# Fitting an antibody to a surface of mixed charge and hydrophobicity

This site asks a binder to cover exposed hydrophobic side chains while accommodating the charged groups, many of them acidic, that lie between them. It is a largely helical surface on the tRNA(Ile)-lysidine/2-thiocytidine synthase N-terminal domain-containing protein from Phytoplasma, and the binder is an antibody Fv.

Target: MFLLSLAMSLKKEYKYILSISGGVDSMTLLDYLYSRKFQIIVVHFNHLKRESSYQDKVLVNEYCQSRKIPFYYFELNLENKNFQNQASLSRKLYLQKIAVQYKTRYIMTAHHLNEGAKEA

Starting Fv: VH: QVQLQESGPGLVKPSQTLSLTCSFSGFSLSSSRAVVGWIRQPSGKGLEWLAHIYSFGFTRYNPSLKSRLTISKDTSKNQVSLKITSVTAADTAVYFCARIRYRSYSAVSWGQGTLVTVSS VL: DIQMTQSTSSLSASVGDRVTITCRASQSVRKELNWYQQKPGKAVKLLIYWASNLQSGVPSRFSGSGSGTDYTLTISSLQQEDFATYFCQQTYKIPFTFGQGTKLEIK

Predicted starting complex, target first:
Amino acid sequence: MFLLSLAMSLKKEYKYILSISGGVDSMTLLDYLYSRKFQIIVVHFNHLKRESSYQDKVLVNEYCQSRKIPFYYFELNLENKNFQNQASLSRKLYLQKIAVQYKTRYIMTAHHLNEGAKEA
Amino acid sequence: QVQLQESGPGLVKPSQTLSLTCSFSGFSLSSSRAVVGWIRQPSGKGLEWLAHIYSFGFTRYNPSLKSRLTISKDTSKNQVSLKITSVTAADTAVYFCARIRYRSYSAVSWGQGTLVTVSS
Amino acid sequence: DIQMTQSTSSLSASVGDRVTITCRASQSVRKELNWYQQKPGKAVKLLIYWASNLQSGVPSRFSGSGSGTDYTLTISSLQQEDFATYFCQQTYKIPFTFGQGTKLEIK
Repeated sequence: MFLLSLAMSLKKEYKYILSISGGVDSMTLLDYLYSRKFQIIVVHFNHLKRESSYQDKVLVNEYCQSRKIPFYYFELNLENKNFQNQASLSRKLYLQKIAVQYKTRYIMTAHHLNEGAKEA
Repeated sequence: QVQLQESGPGLVKPSQTLSLTCSFSGFSLSSSRAVVGWIRQPSGKGLEWLAHIYSFGFTRYNPSLKSRLTISKDTSKNQVSLKITSVTAADTAVYFCARIRYRSYSAVSWGQGTLVTVSS
Repeated sequence: DIQMTQSTSSLSASVGDRVTITCRASQSVRKELNWYQQKPGKAVKLLIYWASNLQSGVPSRFSGSGSGTDYTLTISSLQQEDFATYFCQQTYKIPFTFGQGTKLEIK
């Protein structure tokens, strides 16, 4: 239901930058938009947590490479007490750089598409 | 409660295709978190991971067997299937299906297993 | 492929003993490591995931530790029902390989 409503508001001529965590909700969004033939660029951020799974990067990369989806990977290794704030700023800066590269302003993050419920 | 049950032919002749079905309850492949896997164990020997399938259709295979393996799903029937082509005596084993935890890829719930013997 | 080695194939201990089972990876698996219990005629049971996280429903006498290449499963006070074969598994890189198993025999 939510994904169908989202797809009805999107346009095939636009390029969409997706921030994909490798979590189940982010991968479901990615697969839905890909299967509906939207133009997609994928960005994956790794925060280098001990609990973080290398498999999230592997999953997203393998999904993208097999489908010829542009894939960008960044590690966020921040050492101060404001890790979440600095991580959020760093993600924004990397996404803006990719947006300039692809001449698009359309950026979708996991937080916009209910994966952010973990942060709320 | 999560329950999984394997079914298979019991006996298969060399060079034929081995087909296995995992029927399960207590979770659904329409759930975005669902991952199902296949593991096998030759008699008196260790466990060998074969494949995973995700609710969104992505598949991963043991590279040493990839050319002979196909994992597929039927979401409406809560079933996952595994096919192994061109079987030999080395494929004789107990075959398990399992529900896989999305992030750790641990096999949280296992079926009891089904023995497949490859013999002339 | 990452090889997982359980150097002890069989281990004997008495009820009440502290038992340690070891698992060594051929390269670092960054705590992407699971422990399983297998008993004849029973479904395989997950004990530990991510090296040290206890699976729901598993008795607290089981614990896991380790990092890099070296991991351990500890049973703090062995019970009669702990007679089984124990396997480690890495989930860092495919294929997700298992150790060959350690059979725990209770005297």

Every structure and outcome here is computed, with no laboratory measurement. Numbering is sequential along each chain, and antibody residues are marked heavy-chain or light-chain.

At the start, CDR-H2 lays aromatic rings against target Met27, Leu59 and Tyr63. Heavy-chain Arg60 and Arg103 form salt bridges with target Glu62 and Asp56, respectively, while the light chain meets target Ser53, Tyr54 and Gln55. Each mutant is made from the running best and compared with it.

## 1. Heavy-chain Tyr54→His

Modelling Tyr54→His suggests far poorer binding. This CDR-H2 tyrosine rests against target Leu59, and with histidine no reliable pose emerges. The smaller, more polar ring may cover leucine poorly, but there are no new contacts to inspect.

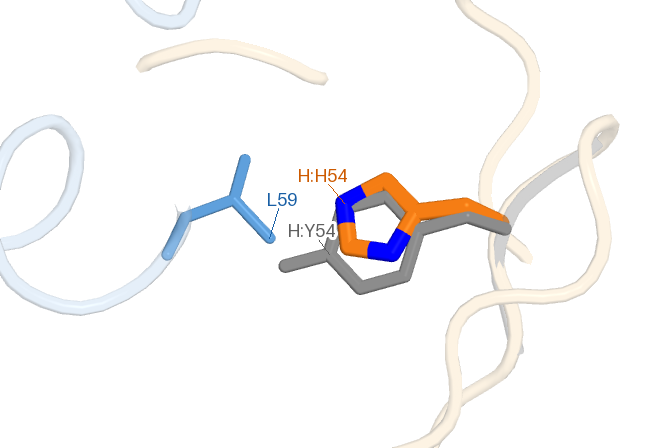
Heavy-chain Tyr54→His is overlaid on the earlier pose near target Leu59, with the old side chain gray, the new one orange and the target blue. The close-ups each come from a single predicted structure, whose polar contacts are dashed; the text counts only contacts that most of the models share.

## 2. Light-chain Glu32→Asn

My read on Glu32→Asn is a predicted gain in affinity, and it becomes the running best. This CDR-L1 position trades a hydrogen bond to target Ser53 for packing against Ser52 and Gln55. Other contacts rearrange, with light-chain Arg30 reaching target Glu51 and Tyr54. Removing a negative charge near the target's acidic residues plausibly helps.

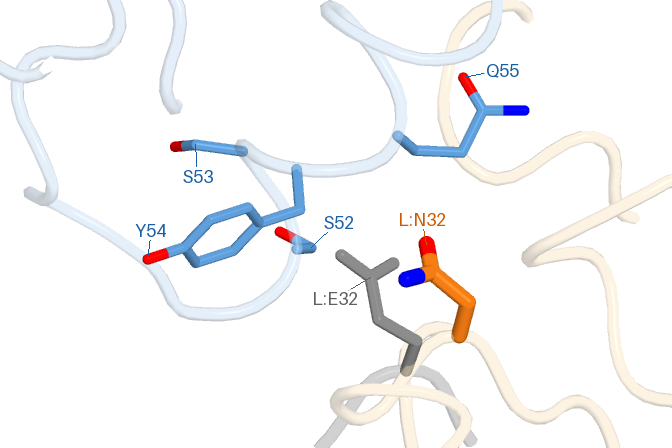
Light-chain Glu32→Asn is shown with target Ser52, Ser53, Tyr54 and Gln55.

## 3. Heavy-chain Tyr54→Lys

Against the running best, Tyr54→Lys is predicted to bind far more weakly. Tyrosine now only grazes target Leu59, yet replacing it again leaves the pose uncertain. So light a contact hardly explains the loss; perhaps the ring also supports the shape of CDR-H2.

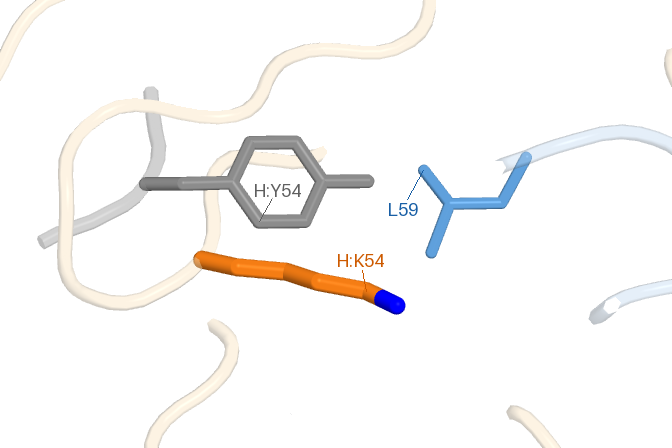
Heavy-chain Tyr54→Lys is shown with target Leu59.

## 4. Heavy-chain Arg33→Ile

The Arg33→Ile mutant is expected to bind about as well as the running best, which stays. Arginine in CDR-H1 brushes target Val24, whereas isoleucine packs against both Val24 and Met27. However, the pose shifts and heavy-chain Phe56 and Phe58 lose some partners, so gains and losses may cancel.

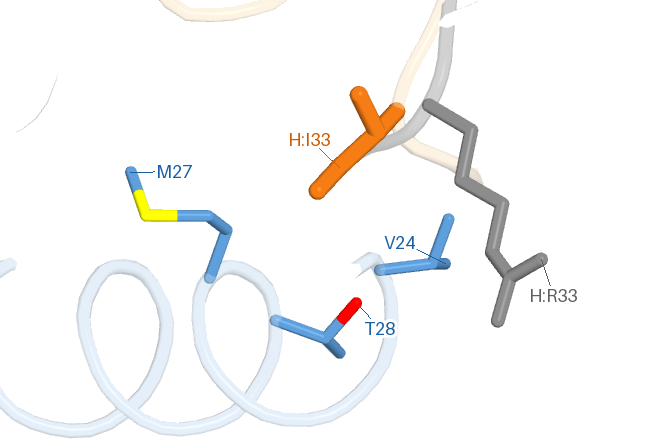
Heavy-chain Arg33→Ile is shown in the new pose with target Val24, Met27 and Thr28.

## 5. Heavy-chain Arg103→Tyr

Predicted binding deteriorates after Arg103→Tyr. This CDR-H3 position gives up its salt bridge to target Asp56. In a shifted pose, tyrosine lies against target Gly23 and Val24 and hydrogen-bonds to the latter's backbone, but these contacts apparently cannot replace the charge pair.

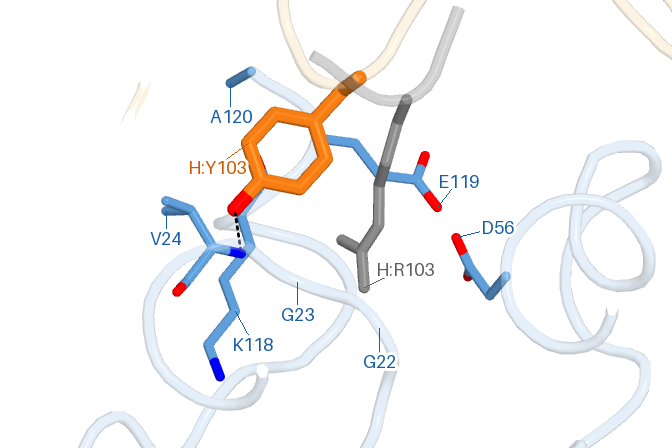
Heavy-chain Arg103→Tyr is shown with target residues including Gly23, Val24 and Asp56.

## 6. Light-chain Arg30→Lys

Arg30→Lys is a predicted loss for binding. The CDR-L1 arginine touches target Glu51 and Tyr54, while lysine keeps only Tyr54, and light-chain Asn32 loses target Ser52. Since charge is conserved, the difference may lie in side-chain shape or in how the loop settles.

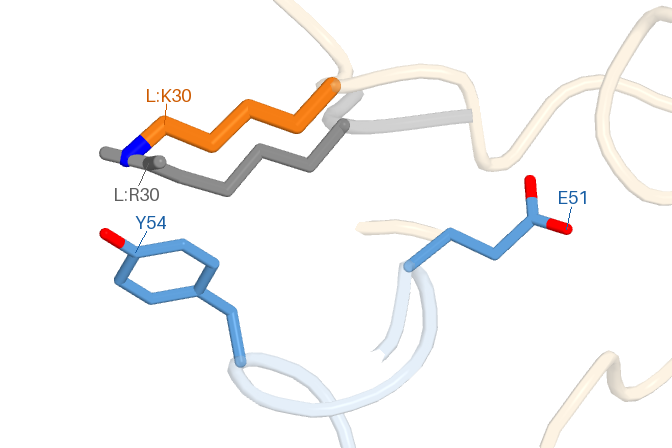
Light-chain Arg30→Lys is shown with target Glu51 and Tyr54.

## 7. Light-chain Asn32→Asp

Modelling Asn32→Asp suggests poorer binding. Asparagine sits against target Ser52 and Gln55, whereas aspartate scarcely reaches Gln55. The two side chains are nearly identical in size, which strengthens the inference that negative charge is unwelcome here.

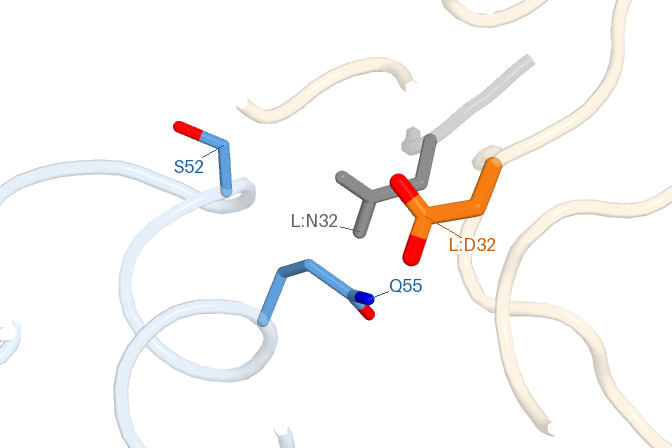
Light-chain Asn32→Asp is shown with target Ser52 and Gln55.

## 8. Heavy-chain Arg33→Tyr

My read on Arg33→Tyr is no real difference in predicted affinity, so arginine stays. Tyrosine makes fuller contact with target Val24, and light-chain Arg30 gains a salt bridge to target Glu51. As with isoleucine, covering this valine more closely brings no evident benefit.

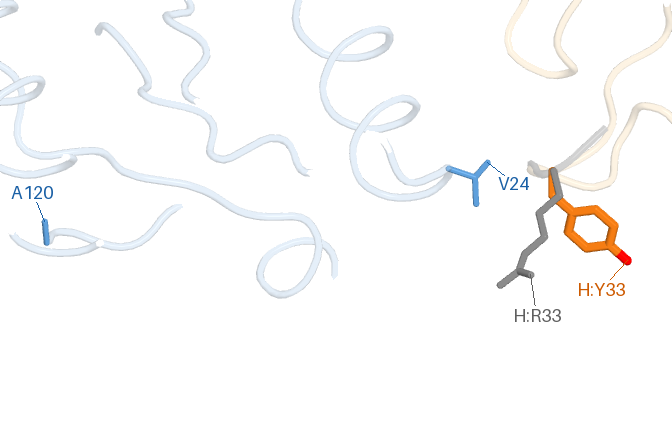
Heavy-chain Arg33→Tyr is shown with target Val24 and Ala120.

## 9. Light-chain Ile94→Asn

Against the running best, Ile94→Asn gives weaker computed binding. Isoleucine in CDR-L3 lies against target Glu62; asparagine keeps that contact and adds a hydrogen bond. Meanwhile, CDR-L1 loses contacts with target Glu51 and Ser52. A new hydrogen bond must repay the cost of stripping water from its partners, and this one may not.

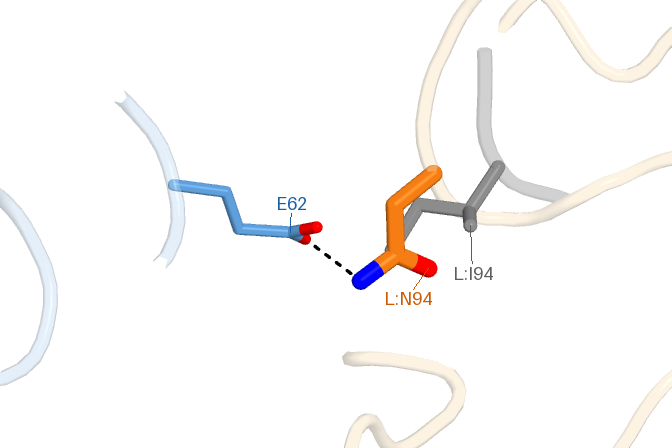
Light-chain Ile94→Asn is shown with target Glu62.

## 10. Heavy-chain Gly57→Asn

The Gly57→Asn mutant is expected to bind more tightly and becomes the running best. Glycine has no stable target contact, whereas asparagine hydrogen-bonds through its backbone to target Asp31. The side chain may therefore act indirectly, favoring a CDR-H2 conformation that presents the backbone to the target.

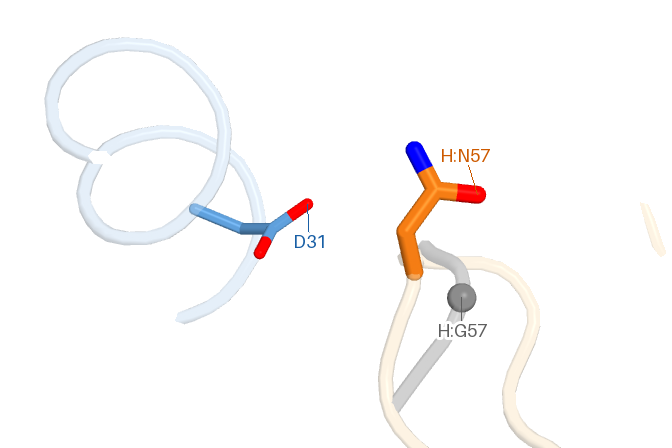
Heavy-chain Gly57→Asn is shown with target Asp31.

## 11. Light-chain Asn32→Tyr

Predicted binding remains comparable after Asn32→Tyr, so asparagine stays. Contact with target Ser52 gives way to packing against Gln55 and a hydrogen bond to the Glu51 backbone. Two very different neutral residues serve equally, suggesting that charge matters more than size here.

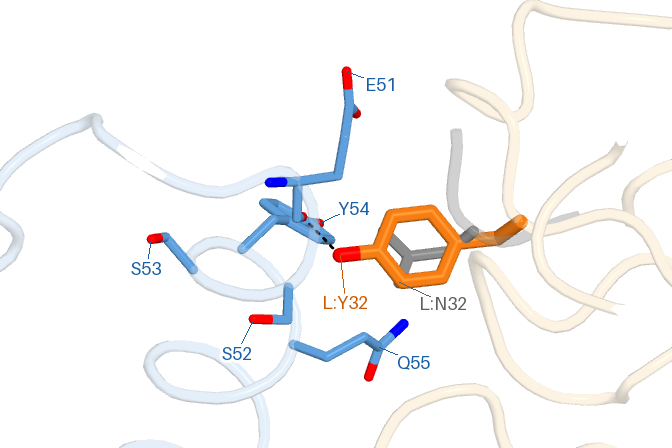
Light-chain Asn32→Tyr is shown with target Glu51 through Gln55.

## 12. Light-chain Ile94→Leu

Ile94→Leu is binding-neutral in the prediction and is not kept. Both isomers only skim target Glu62. Read alongside the asparagine mutant, this suggests that hydrophobic character matters more than exact branching.

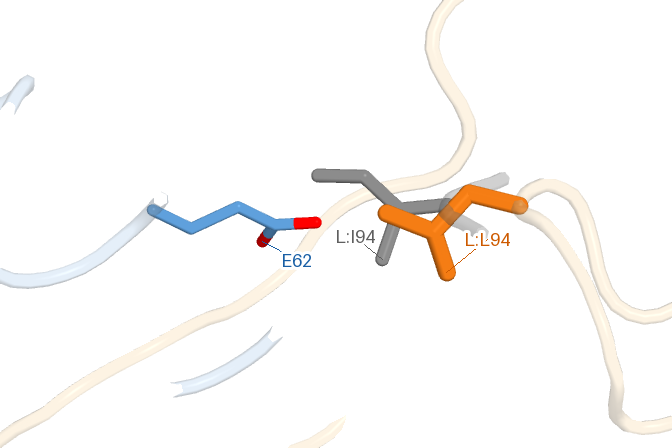
Light-chain Ile94→Leu is shown with target Glu62.

## 13. Light-chain Arg30→Asp

Modelling Arg30→Asp suggests essentially unchanged binding, and arginine stays. Packing against target Glu51 and Tyr54 dwindles to a faint touch on Glu51, and heavy-chain Asn57 loses its bond to target Asp31. The contacts do not explain why charge reversal is tolerated when lysine, in an earlier background, is not.

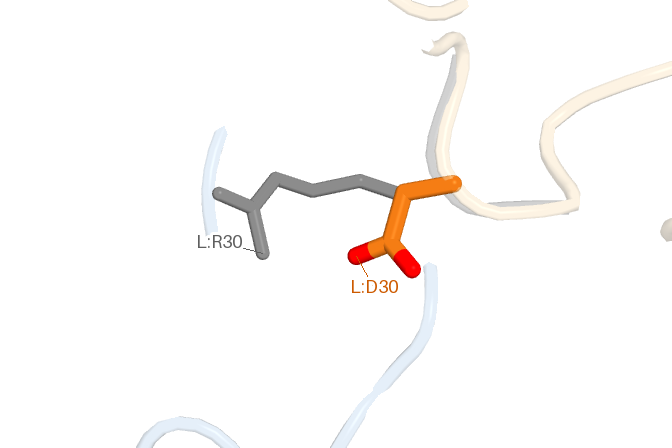
Light-chain Arg30→Asp is shown in the new pose, with no target residue near enough to draw.

## 14. Heavy-chain Phe58→Glu

My read on Phe58→Glu is little change in predicted affinity, so phenylalanine stays. The CDR-H2 ring contacts target Leu59, Tyr63 and Arg67. Glutamate keeps Tyr63 and forms a salt bridge with Arg67, but loses Leu59 and sits near the like charge of target Glu62. These effects plausibly offset one another.

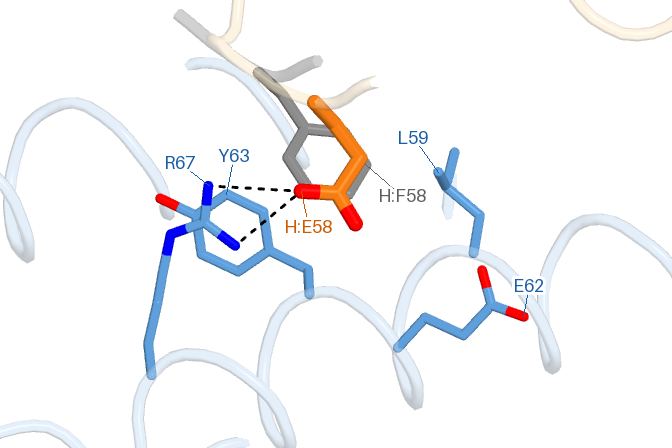
Heavy-chain Phe58→Glu is shown with target Leu59, Glu62, Tyr63 and Arg67.

## 15. Heavy-chain Thr59→Ala

Against the running best, Thr59→Ala gives stronger predicted binding and is carried forward. Neither residue contacts the target consistently. Elsewhere, heavy-chain Arg60 gains a hydrogen bond to target Gln55 as light-chain Thr91 loses one, and light-chain Asn32 bonds to the backbone of target Glu51. The smaller side chain may let CDR-H2 settle differently, adjusting the wider interface.

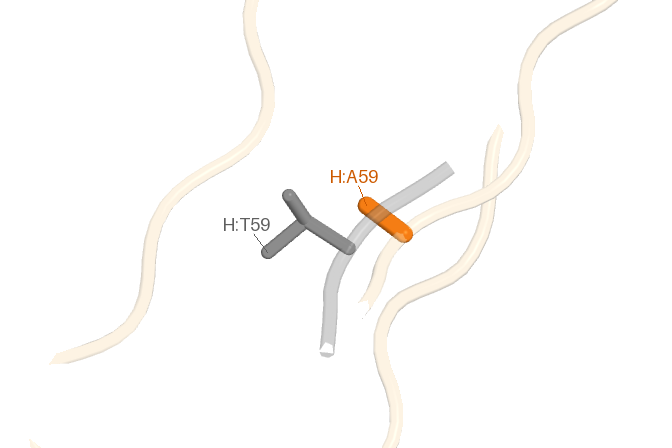
Heavy-chain Thr59→Ala is shown with no target residue near enough to draw.

## 16. Heavy-chain Phe56→Lys

The Phe56→Lys mutant is expected to bind less tightly than the running best. The CDR-H2 phenylalanine spans target Met27, Asp31 and Leu59, while lysine finds no lasting partner, even in the aspartate. The pose shifts, and heavy-chain Tyr54 and Asn57 lose their contacts. This patch appears to need a broad nonpolar surface more than a complementary charge.

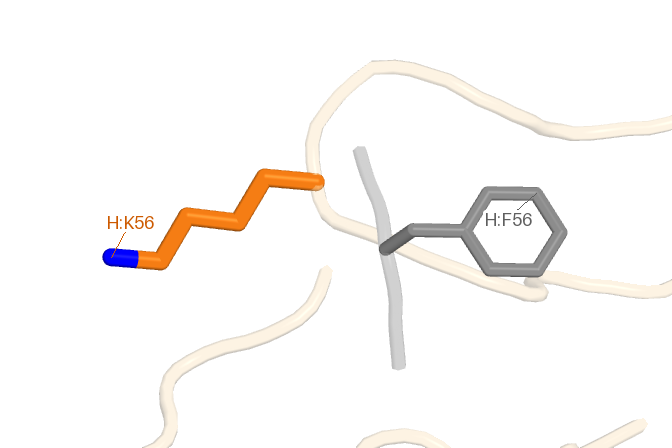
Heavy-chain Phe56→Lys is shown in the new pose, with no target residue near enough to draw.

## What the target asks of a binder

The best design combines light-chain Glu32→Asn with heavy-chain Gly57→Asn and Thr59→Ala. It is predicted to bind far better than the start, with a confidently modelled interface.

Final Fv: VH: QVQLQESGPGLVKPSQTLSLTCSFSGFSLSSSRAVVGWIRQPSGKGLEWLAHIYSFNFARYNPSLKSRLTISKDTSKNQVSLKITSVTAADTAVYFCARIRYRSYSAVSWGQGTLVTVSS VL: DIQMTQSTSSLSASVGDRVTITCRASQSVRKNLNWYQQKPGKAVKLLIYWASNLQSGVPSRFSGSGSGTDYTLTISSLQQEDFATYFCQQTYKIPFTFGQGTKLEIK

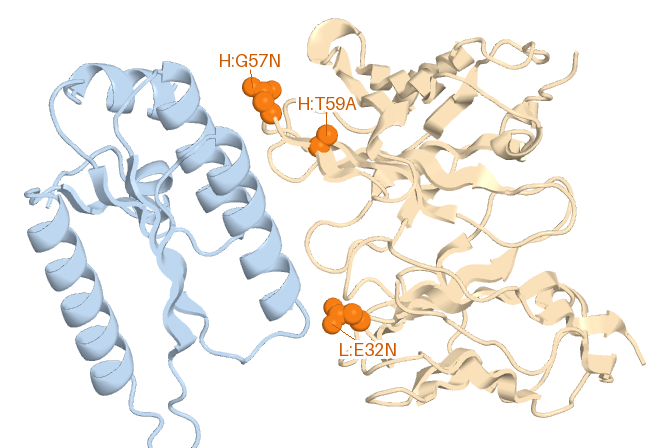
The final complex is shown with the target pale blue, the binder pale orange and the mutated side chains as orange spheres.

The predictions favor aromatic rings at heavy-chain Tyr54 and Phe56 over target Leu59 and Met27, and heavy-chain Arg103 paired with target Asp56. They also favor asparagine at heavy-chain 57 and alanine at 59, probably for loop shape, along with a neutral residue at light-chain 32 and a hydrophobic one at light-chain 94.

Heavy-chain Arg60, Tyr102 and Tyr105 and light-chain Trp50, Tyr92, Lys93 and Phe96 also line the interface, though no mutant tests them. Heavy-chain 33 and 58 tolerate the replacements tried, while light-chain 30 gives mixed results.

The predictions argue against acids at light-chain 32, histidine or lysine at heavy-chain 54, lysine at heavy-chain 56, and trading the salt bridge to target Asp56 for extra packing.